Edits to an antibody Fv against a bacterial carrier domain-containing protein

The target is a bacterial carrier domain-containing protein: MNREEAVKVVMSMLEKNVEGLEMSEDKMGETLENLGVDSLDVMLVVMDVGEAAGVTISDDEAEALDTPEKIVEFIAKQ

The starting Fv, numbered sequentially along each chain: VH: QVQLVQSGAEVKKPGASVKVSCKASGYTFTSYNIHWVRQAPGQGLEWMGYIDPGTGTTKYNEKFRGKATMTSDTSASTAYMELSSLRSDDTAVYYCARQEKRTRTLGYWGQGTTVTVSS VL: DIVMTQSPSTLSASVGDRVTITCKASQDIKLFLAWYQQKPGKAPKLLISDATSLQSGVPSRFSGSGSGTEFTLTISSLQPDDFATYFCQQVLVLPSTFGQGTKLEIK

The predicted pose of the binder on its target:
């Protein structure tokens, strides 16, 4: 999946997880918790984004992917 | 006042297809996934898949891959599900439902569309 | 796929009774379980999310408990409006799956 497509998938999935969130390029460096993702759900949200993008993300990999930019880079690299 | 209104009942013959609509109102259509759930007569609920209207991304239960096609029209705030090559065991009520934020649960449901397939 | 098994399949009870419906998951689903109520000819209605969180507008006589693989829905004092079929759903793993349902009938 190219980077542009990955950005759209990640932004859409985050907006679907957080009430009232409108993603933009300037928010891609924020932590998922700072964007409003419940701390208990952070790893699951990352794994859900991977599934939507057709990319498998392990539990260990998901722990490192704490910002939208990191998730996009991971997905686009695959 | 979130509302999902589905198209009316359909009676079809085996081999035909049907396209069920689900018109959303009272919220930003592209901000929520739409799921499709089927219920055969006297049976329980079965998850068919979802569509993300914001990206066009779909995820299907493998049982319905090739049977069901989920699409959306963002300008009409409407989700669609097409069932192809209908058989008598496709007779069911088909629901659309909105995925709630954070909980991944189905908080708002359409009224259901009965599809009857008889020879 | 994660199999969700409800018990009992049918439950007969009287107004005022305390009733409990159990849902078992074939794998650990943590807290990612929902409960729905469905009346004949109507769409399902979400009662509980995250195993325990009561939806707005749902009467406080409904409660959910459990985590991991075993969950319960409890109605503390049954009312006439509560005679319906109840479904659990796991929302952790795709495909999402429902229990087979529990029909709660008037005795």
């Amino acid at each position: 999946m190219n980077r542009e497509e990955a950005v759209k998938v990640v932004m859409s999935m985050l907006e679907k997880n957080v009430e009232g969130l409108e993603m933009s390029e300037d928010k891609m460096g924020e932590t998922l918790e700072n964007l409003g993702v419940d701390s208990l759900d952070v790893m699951l949200v990352v794994m859900d984004v991977g599934e939507a993008a057709g990319v498998t993300i392990s539990d260990d990999e998901a722990e490192a992917l704490d910002t939208p930019e990191k998730i996009v880079e991971f997905i686009a690299k695959q | 006042q979130v509302q999902l209104v589905q198209s009316g009942a359909e009676v079809k013959k085996p081999g035909a297809s049907v396209k069920v609509s689900c018109k959303a109102s009272g919220y930003t259509f592209t901000s929520y996934n739409i799921h499709w759930v089927r219920q055969a007569p006297g049976q329980g609920l079965e998850w068919m898949g979802y569509i993300d209207p914001g990206t066009g991304t779909t995820k299907y239960n493998e049982k319905f891959r090739g049977k069901a096609t989920m699409t959306s029209d963002t300008s009409a705030s409407t989700a669609y599900m097409e069932l192809s090559s209908l058989r008598s065991d496709d007779t069911a009520v088909y629901y659309c439902a909105r995925q709630e934020k954070r909980t991944r649960t189905l908080g708002y449901w359409g009224q259901g569309t009965t599809v009857t397939v008889s020879s | 796929d994660i199999v969700m098994t409800q018990s009992p399949s049918t439950l007969s009870a009287s107004v005022g009774d305390r009733v409990t419906i159990t849902c078992k998951a074939s794998q650990d689903i943590k807290l990612f379980l929902a409960w729905y109520q469905q009346k004949p000819g109507k769409a399902p209605k979400l009662l509980i999310s995250d195993a325990t969180s009561l939806q707005s507008g749902v009467p406080s006589r409904f409660s959910g408990s459990g985590s991991g693989t075993e969950f319960t829905l409890t109605i503390s004092s049954l009312q006439p409006d509560d005679f319906a079929t109840y479904f659990c759903q796991q929302v952790l793993v795709l495909p999402s799956t429902f229990g087979q349902g529990t029909k709660l009938e008037i005795k």

All structures and binding changes here come from computational prediction, and none is measured by experiment.

The first candidate changes heavy Arg104 to Trp in CDR-H3, and predicted binding is much weaker. The arginine lies against target Leu44 and forms a salt bridge with target Asp48, both in a helix. Tryptophan offers hydrophobic surface but no charge, so the missing salt bridge is a likely cause. The variant has no reliably modelled binding position, which leaves its new contacts unknown.

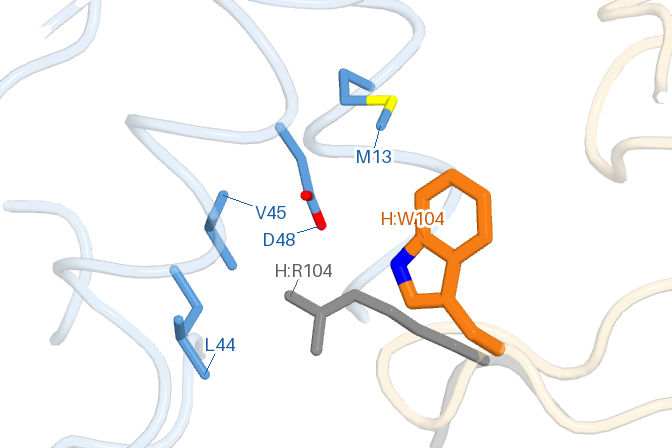
Heavy Arg104 to Trp is overlaid on the parent pose, with the old side chain gray, the new one orange, and target Met13, Leu44, Val45 and Asp48 blue. Dashes in these pictures mark polar contacts in a single prediction; a bond that most other predictions lack is treated as absent in the text.

Two CDR-H2 edits, heavy Tyr50 to Leu and heavy Asp52 to Gln, are together predicted to destabilize the complex greatly. The tyrosine only grazes target Ala52, whereas the aspartate hydrogen-bonds to target Ser12 and pairs with the charge of target Lys16. Neutral glutamine cannot keep that ion pair, making it the likelier culprit, but the edits are not separated and the variant's placement is uncertain.

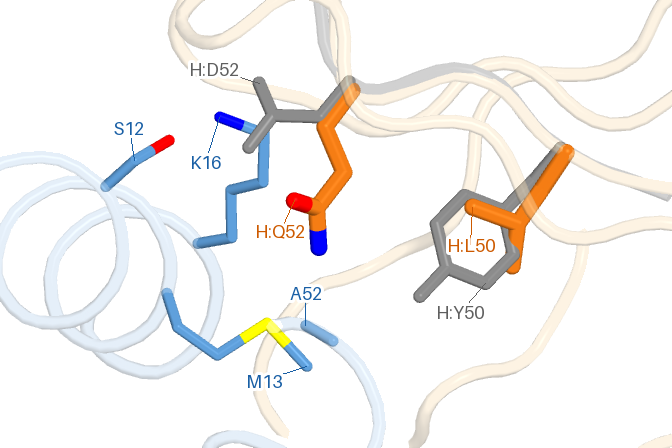
Heavy Tyr50 to Leu and Asp52 to Gln are overlaid on the parent pose beside target Ser12, Met13, Lys16 and Ala52.

Changing heavy Thr55 to Arg, also in CDR-H2, is expected to reduce affinity sharply. The threonine sits at the edge of contact with target Lys8 and Ser12. A long cation could crowd this helix and repel the lysine, although no dependable structure emerges to confirm it.

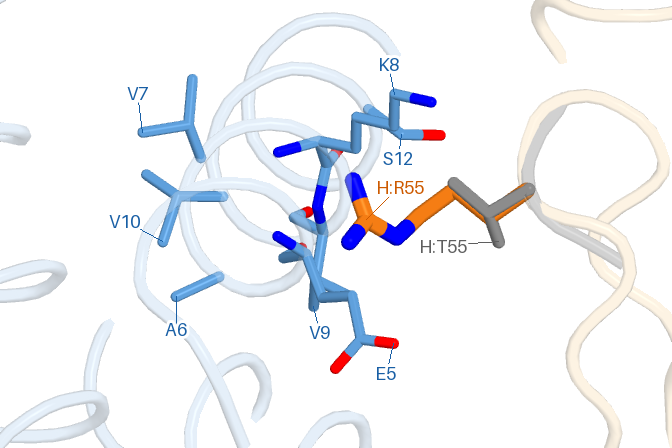
Heavy Thr55 to Arg is overlaid on the parent pose near target Lys8, Val9 and Ser12.

With heavy Arg102 to Asn in CDR-H3, the Fv is expected to be a weaker binder. The arginine's backbone hydrogen-bonds to the backbone of target Asn17, while its side chain forms a salt bridge with target Asp41. Asparagine could in principle keep the backbone bond, but lacks the reach and charge for the bridge. That is a plausible explanation, though the new contacts are uncertain.

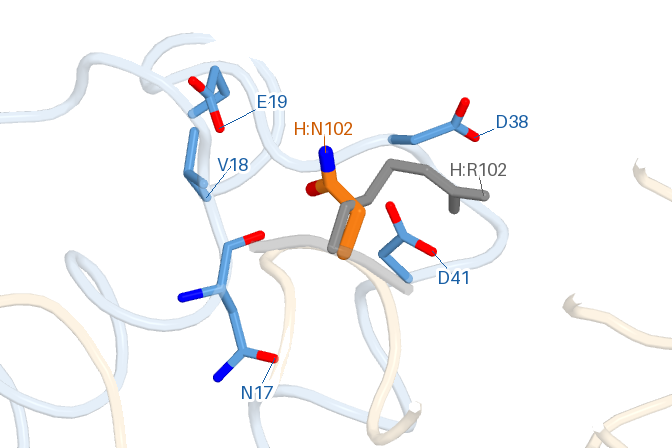
Heavy Arg102 to Asn is shown with target Asn17, Val18, Glu19, Asp38 and Asp41.

The next candidate combines heavy Asn33 to Asp in CDR-H1 with heavy Lys101 to Leu in CDR-H3, and predicted binding is far weaker. The asparagine rests against target Lys16. Heavy Lys101 runs along the target from Lys16 to Glu19 and hydrogen-bonds to the backbone of target Glu15. Leucine has no side-chain donor, and both edits make the binder more negative against an acidic target. Without a trustworthy pose, either could be responsible.

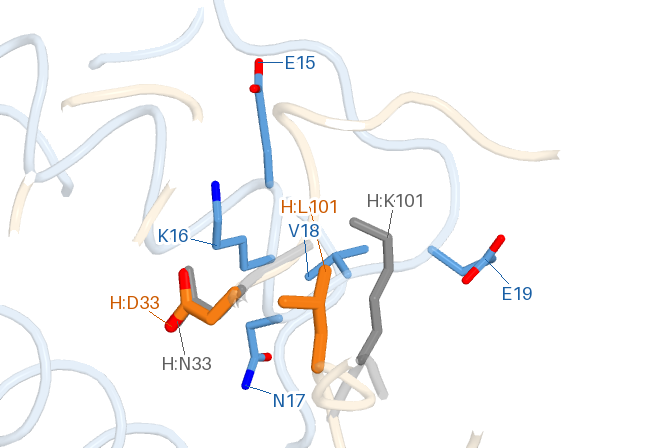
Heavy Asn33 to Asp and Lys101 to Leu are overlaid on the parent pose along target Glu15 to Glu19.

Light Leu94 to Ser, in CDR-L3, is predicted to stabilize the complex greatly. Leucine presses a nonpolar side chain against target Glu51, while serine makes a hydrogen bond to it. A small hydroxyl group probably suits this carboxylate better than a hydrocarbon that keeps water away and offers no bond in return. This candidate becomes the parent sequence.

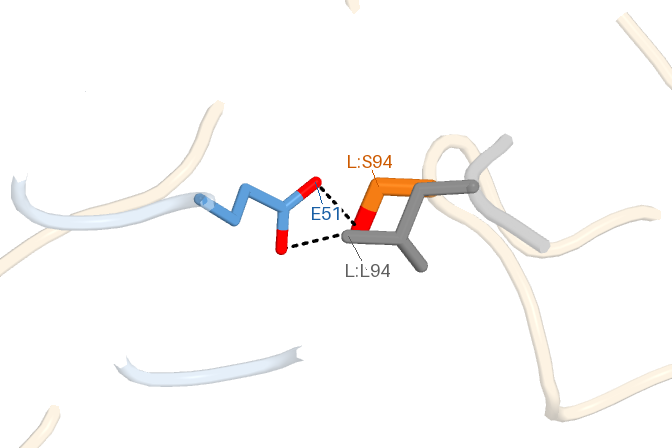
Light Leu94 to Ser is shown with target Glu51.

On this new parent sequence, heavy Tyr32 to Asp in CDR-H1 is expected to reduce affinity substantially. The tyrosine, hydrogen-bonded to target Glu19 in the starting design, now only brushes target Lys16 and Glu19. Aspartate retains just the faint contact with the lysine. So small a change in contacts does not explain so large an effect, though the ring may help support the binder's loops.

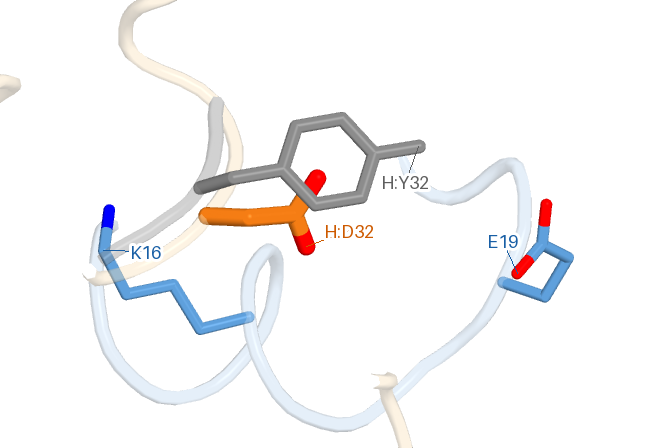
Heavy Tyr32 to Asp is shown with target Lys16 and Glu19.

Heavy Arg104 to Gln gives what is expected to be a much weaker binder. In the current parent, the arginine hydrogen-bonds to target Asn17 as well as meeting target Leu44 and Asp48. Glutamine can donate hydrogen bonds but is shorter and neutral, and the variant cannot be placed with confidence. As with tryptophan, the result suggests that the charge facing target Asp48 matters.

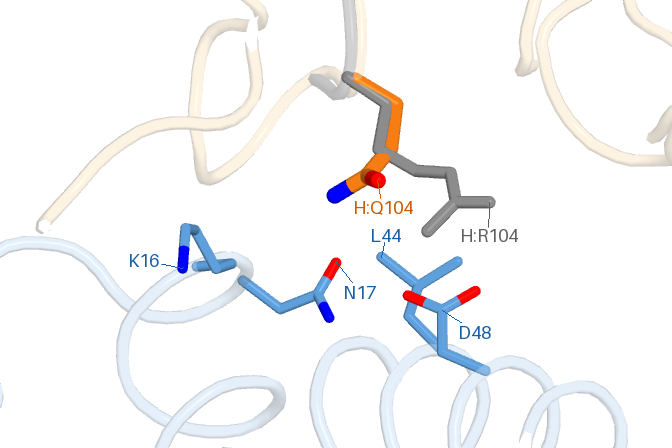
Heavy Arg104 to Gln is overlaid on the parent pose with target Lys16, Asn17, Leu44 and Asp48.

When heavy Thr55 to Trp is paired with heavy Lys101 to Trp, predicted binding is far weaker. The threonine now lies against target Lys8, and heavy Lys101 bonds to the backbone of target Glu15 while touching target Lys16 and Glu19. Bulky, rigid rings may fit poorly at either site, and a positive charge is lost too. The binding geometry is unresolved, so these causes cannot be told apart.

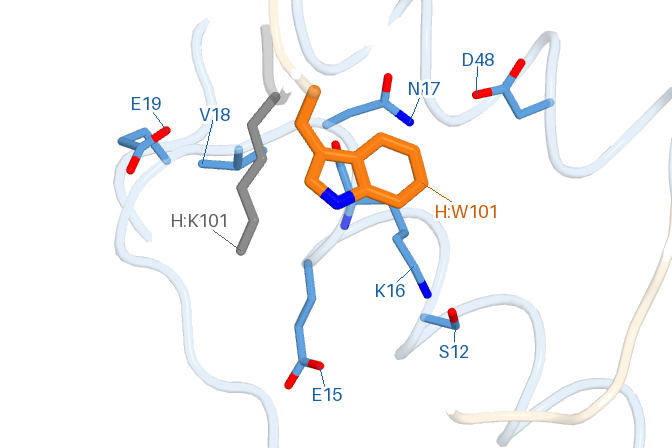
Heavy Lys101 to Trp is overlaid on the parent pose near target residues including Glu15, Lys16 and Glu19.

Heavy Gly54 to Glu, in CDR-H2, is expected to enhance affinity. Glycine has no consistent contact, whereas glutamate reaches target Lys16 and forms a salt bridge. It also comes close to the like charge of target Glu15, and a salt bridge between heavy Lys59 and target Glu51 disappears. The new pairing appears to outweigh those costs, and the edit joins the parent sequence.

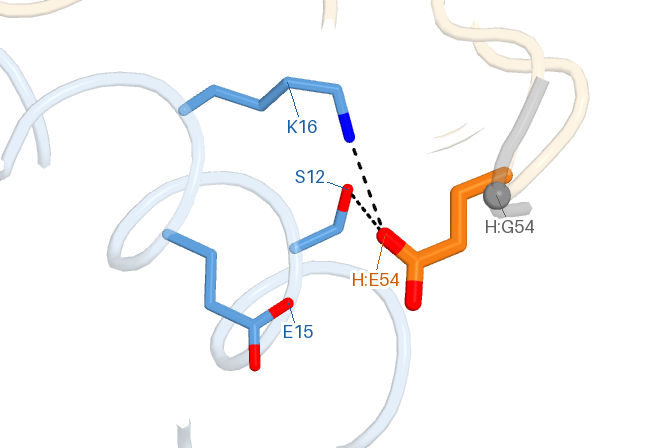
Heavy Gly54 to Glu is shown with target Ser12, Glu15 and Lys16.

Heavy Ser31 to Asn in CDR-H1, together with heavy Lys101 to Phe, is predicted to destabilize the complex severely. The serine only skims target Lys16, so suspicion falls on the phenylalanine, whose ring cannot hydrogen-bond to the backbone of target Glu15. The variant's contacts are unreliable. Leucine, tryptophan and phenylalanine at heavy position 101 all point the same way, but each comes with a second edit.

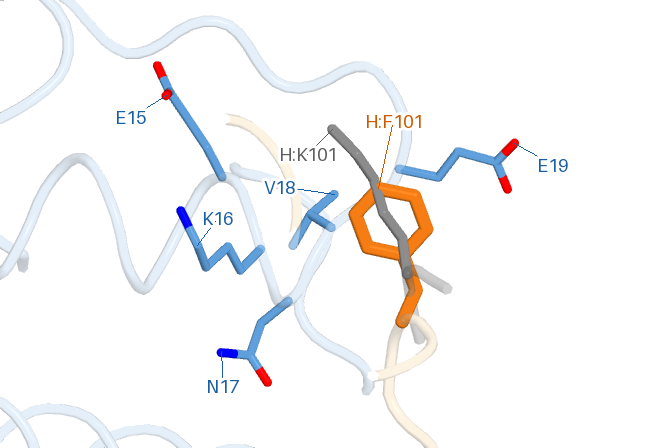
Heavy Lys101 to Phe is shown along target Glu15 to Glu19.

With heavy Ser31 to Lys and light Lys30 to Met, the latter in CDR-L1, predicted binding is stronger. The new lysine forms a salt bridge with target Glu15, and heavy Glu54 no longer sits close to that acid. Light Met30 lies against target Met43 as the old lysine did, but is a more natural partner for a nonpolar side chain. Either edit or both may contribute, and both pass into the parent sequence.

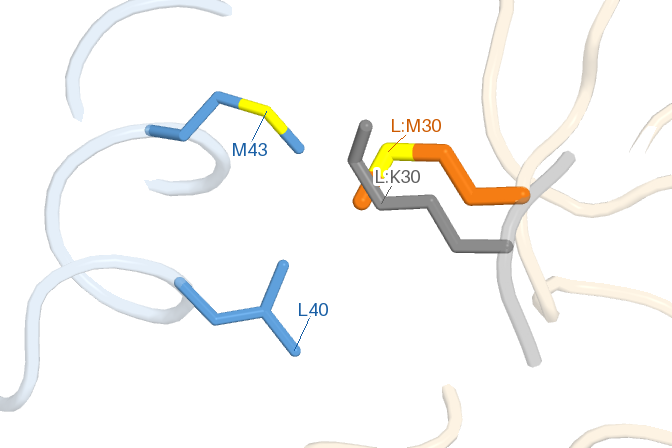
Light Lys30 to Met is shown with target Leu40 and Met43.

Combining heavy Asn33 to Leu with heavy Thr57 to Arg in CDR-H2 leaves predicted binding essentially unchanged. Leucine rests on target Lys16 just as asparagine does. Arginine turns the threonine's glancing contacts with target Val9 and Ala52 into closer packing and hydrogen-bonds to the alanine's backbone. Heavy Lys59 regains its bridge to target Glu51, but heavy Glu54 again nears target Glu15, and heavy Arg102 loses its packing against target Asp41. The gains and losses may cancel, and the parent sequence stays as it is.

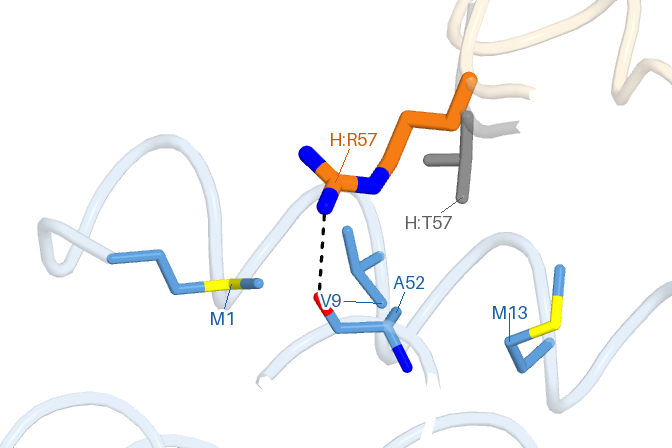
Heavy Thr57 to Arg is shown with target Met1, Val9, Met13 and Ala52.

Light Ser94 to Tyr is expected to reduce affinity. The hydrogen bond to target Glu51 is lost, and the ring only grazes target Asp48. Heavy Arg104 also loses its bond to target Asn17, although the bridge from heavy Lys59 to target Glu51 returns. Tyrosine has a hydroxyl too, but probably holds it too far from the backbone to stand in for serine.

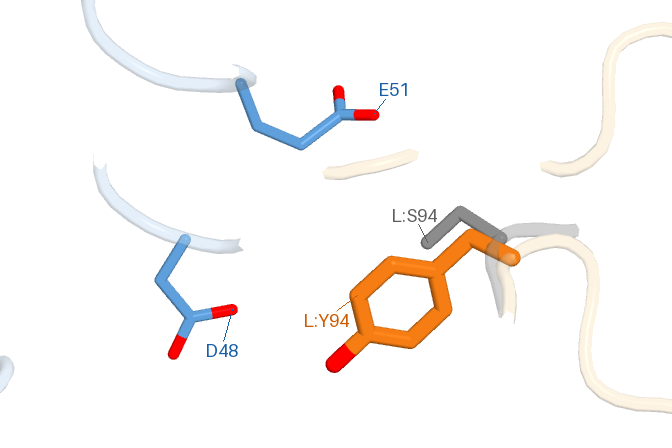
Light Ser94 to Tyr is shown with target Asp48 and Glu51.

The candidate with heavy Thr57 to Gln and heavy Arg104 to Leu is expected to be a far weaker binder. The threonine has only marginal contacts with target Val9, Met13 and Ala52. Leucine might still meet target Leu44, but cannot reproduce the arginine's polar bonds to target Asn17 and Asp48. No convincing pose results, and the earlier single edits suggest that losing the arginine could be enough.

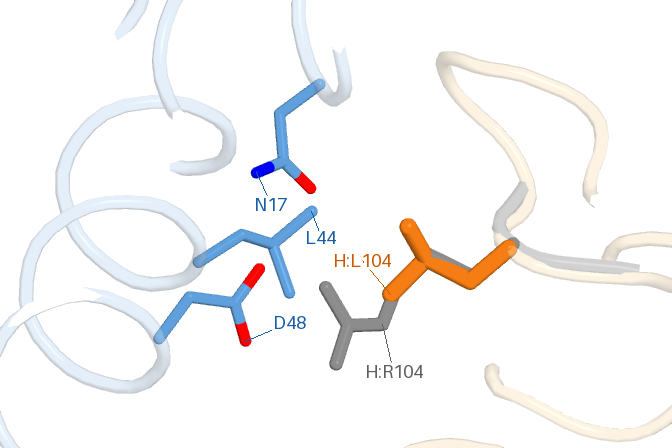
Heavy Arg104 to Leu is overlaid on the parent pose with target Asn17, Leu44 and Asp48.

For heavy Asp52 to Arg, predicted binding is much weaker. The edit removes the short acid that bonds to target Ser12 and Lys16 and puts a long cation in its place. The new arrangement is uncertain, but this variant shares the loss of the negative charge with the earlier glutamine variant, and repulsion from target Lys16 may add to the cost.

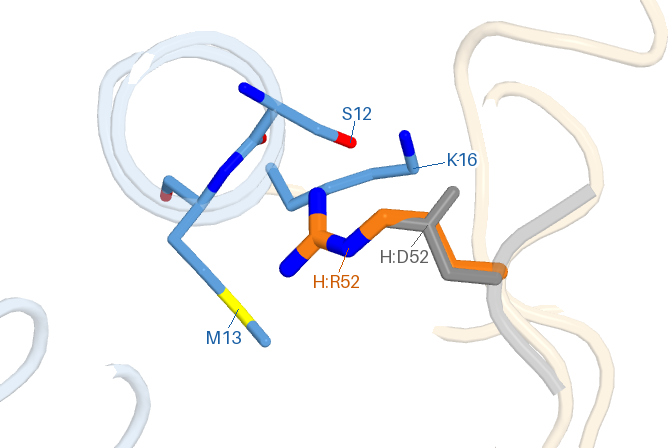
Heavy Asp52 to Arg is overlaid on the parent pose with target Ser12, Met13 and Lys16.

Heavy Tyr32 to Gly with light Ser94 to Arg is predicted to destabilize the complex greatly. Glycine keeps a faint contact with target Lys16, and arginine forms salt bridges with target Asp48 and Glu51. Heavy Asp52, Thr55 and Thr57 even gain packing against the target, so the contacts do not account for the result. Loss of the tyrosine ring or added bulk at light position 94 would each fit earlier candidates.

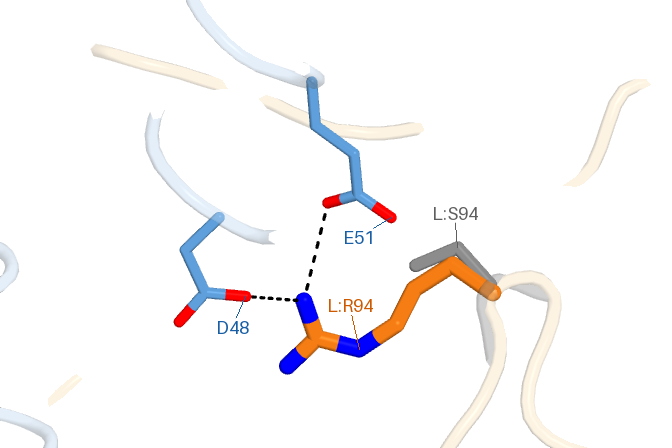
Light Ser94 to Arg is shown with target Asp48 and Glu51.

The best design of the series carries light Leu94 to Ser, heavy Gly54 to Glu, heavy Ser31 to Lys and light Lys30 to Met. Its interface is modelled with confidence, and it is expected to be a much stronger binder than the starting design.

Its sequence is: VH: QVQLVQSGAEVKKPGASVKVSCKASGYTFTKYNIHWVRQAPGQGLEWMGYIDPETGTTKYNEKFRGKATMTSDTSASTAYMELSSLRSDDTAVYYCARQEKRTRTLGYWGQGTTVTVSS VL: DIVMTQSPSTLSASVGDRVTITCKASQDIMLFLAWYQQKPGKAPKLLISDATSLQSGVPSRFSGSGSGTEFTLTISSLQPDDFATYFCQQVLVSPSTFGQGTKLEIK

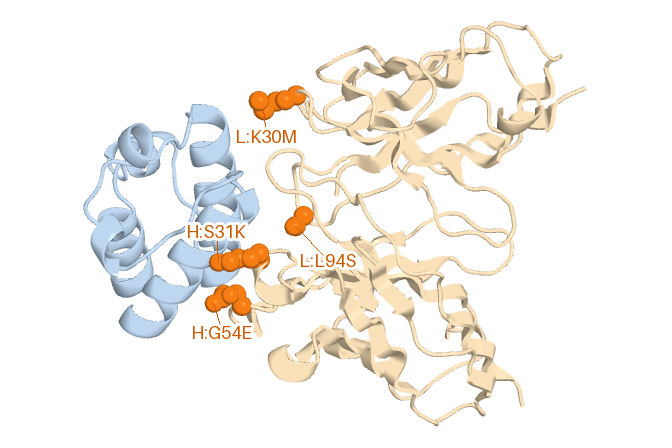
The whole final complex is shown with the target pale blue, the binder pale orange, and the side chains that differ from the start as orange spheres.

Against this target, the predictions favor long, positively charged side chains in CDR-H3. Heavy Arg104 engages target Asn17, Leu44 and Asp48, and has the clearest support, since aromatic, polar and aliphatic replacements all accompany large predicted losses. Heavy Arg102 pairs with target Asp38 and Asp41 in the final model. Heavy Lys101 bonds to the backbone of target Glu15, though its importance is inferred only from paired edits.

Along the helix bearing target Ser12, Glu15 and Lys16, the predictions favor matching each charge locally, with heavy Asp52 facing target Lys16 and heavy Lys31 facing target Glu15. Glutamate is preferred to glycine at heavy position 54, although in the final model it lies against target Ser12 and its salt bridge is no longer seen. Heavy Thr55 appears best left small, and heavy Tyr32 is worth keeping despite its sparse contacts.

On the light chain, the favored design sets nonpolar Met30, Phe32 and Leu92 against target Leu40, Met43, Leu44 and Met47, and a small hydrogen-bond donor, light Ser94, against target Glu51. The predictions argue against removing the CDR-H3 charges, giving up the acid at heavy position 52, or placing bulky side chains at heavy position 55 or light position 94, even when a larger residue seems to offer extra salt bridges.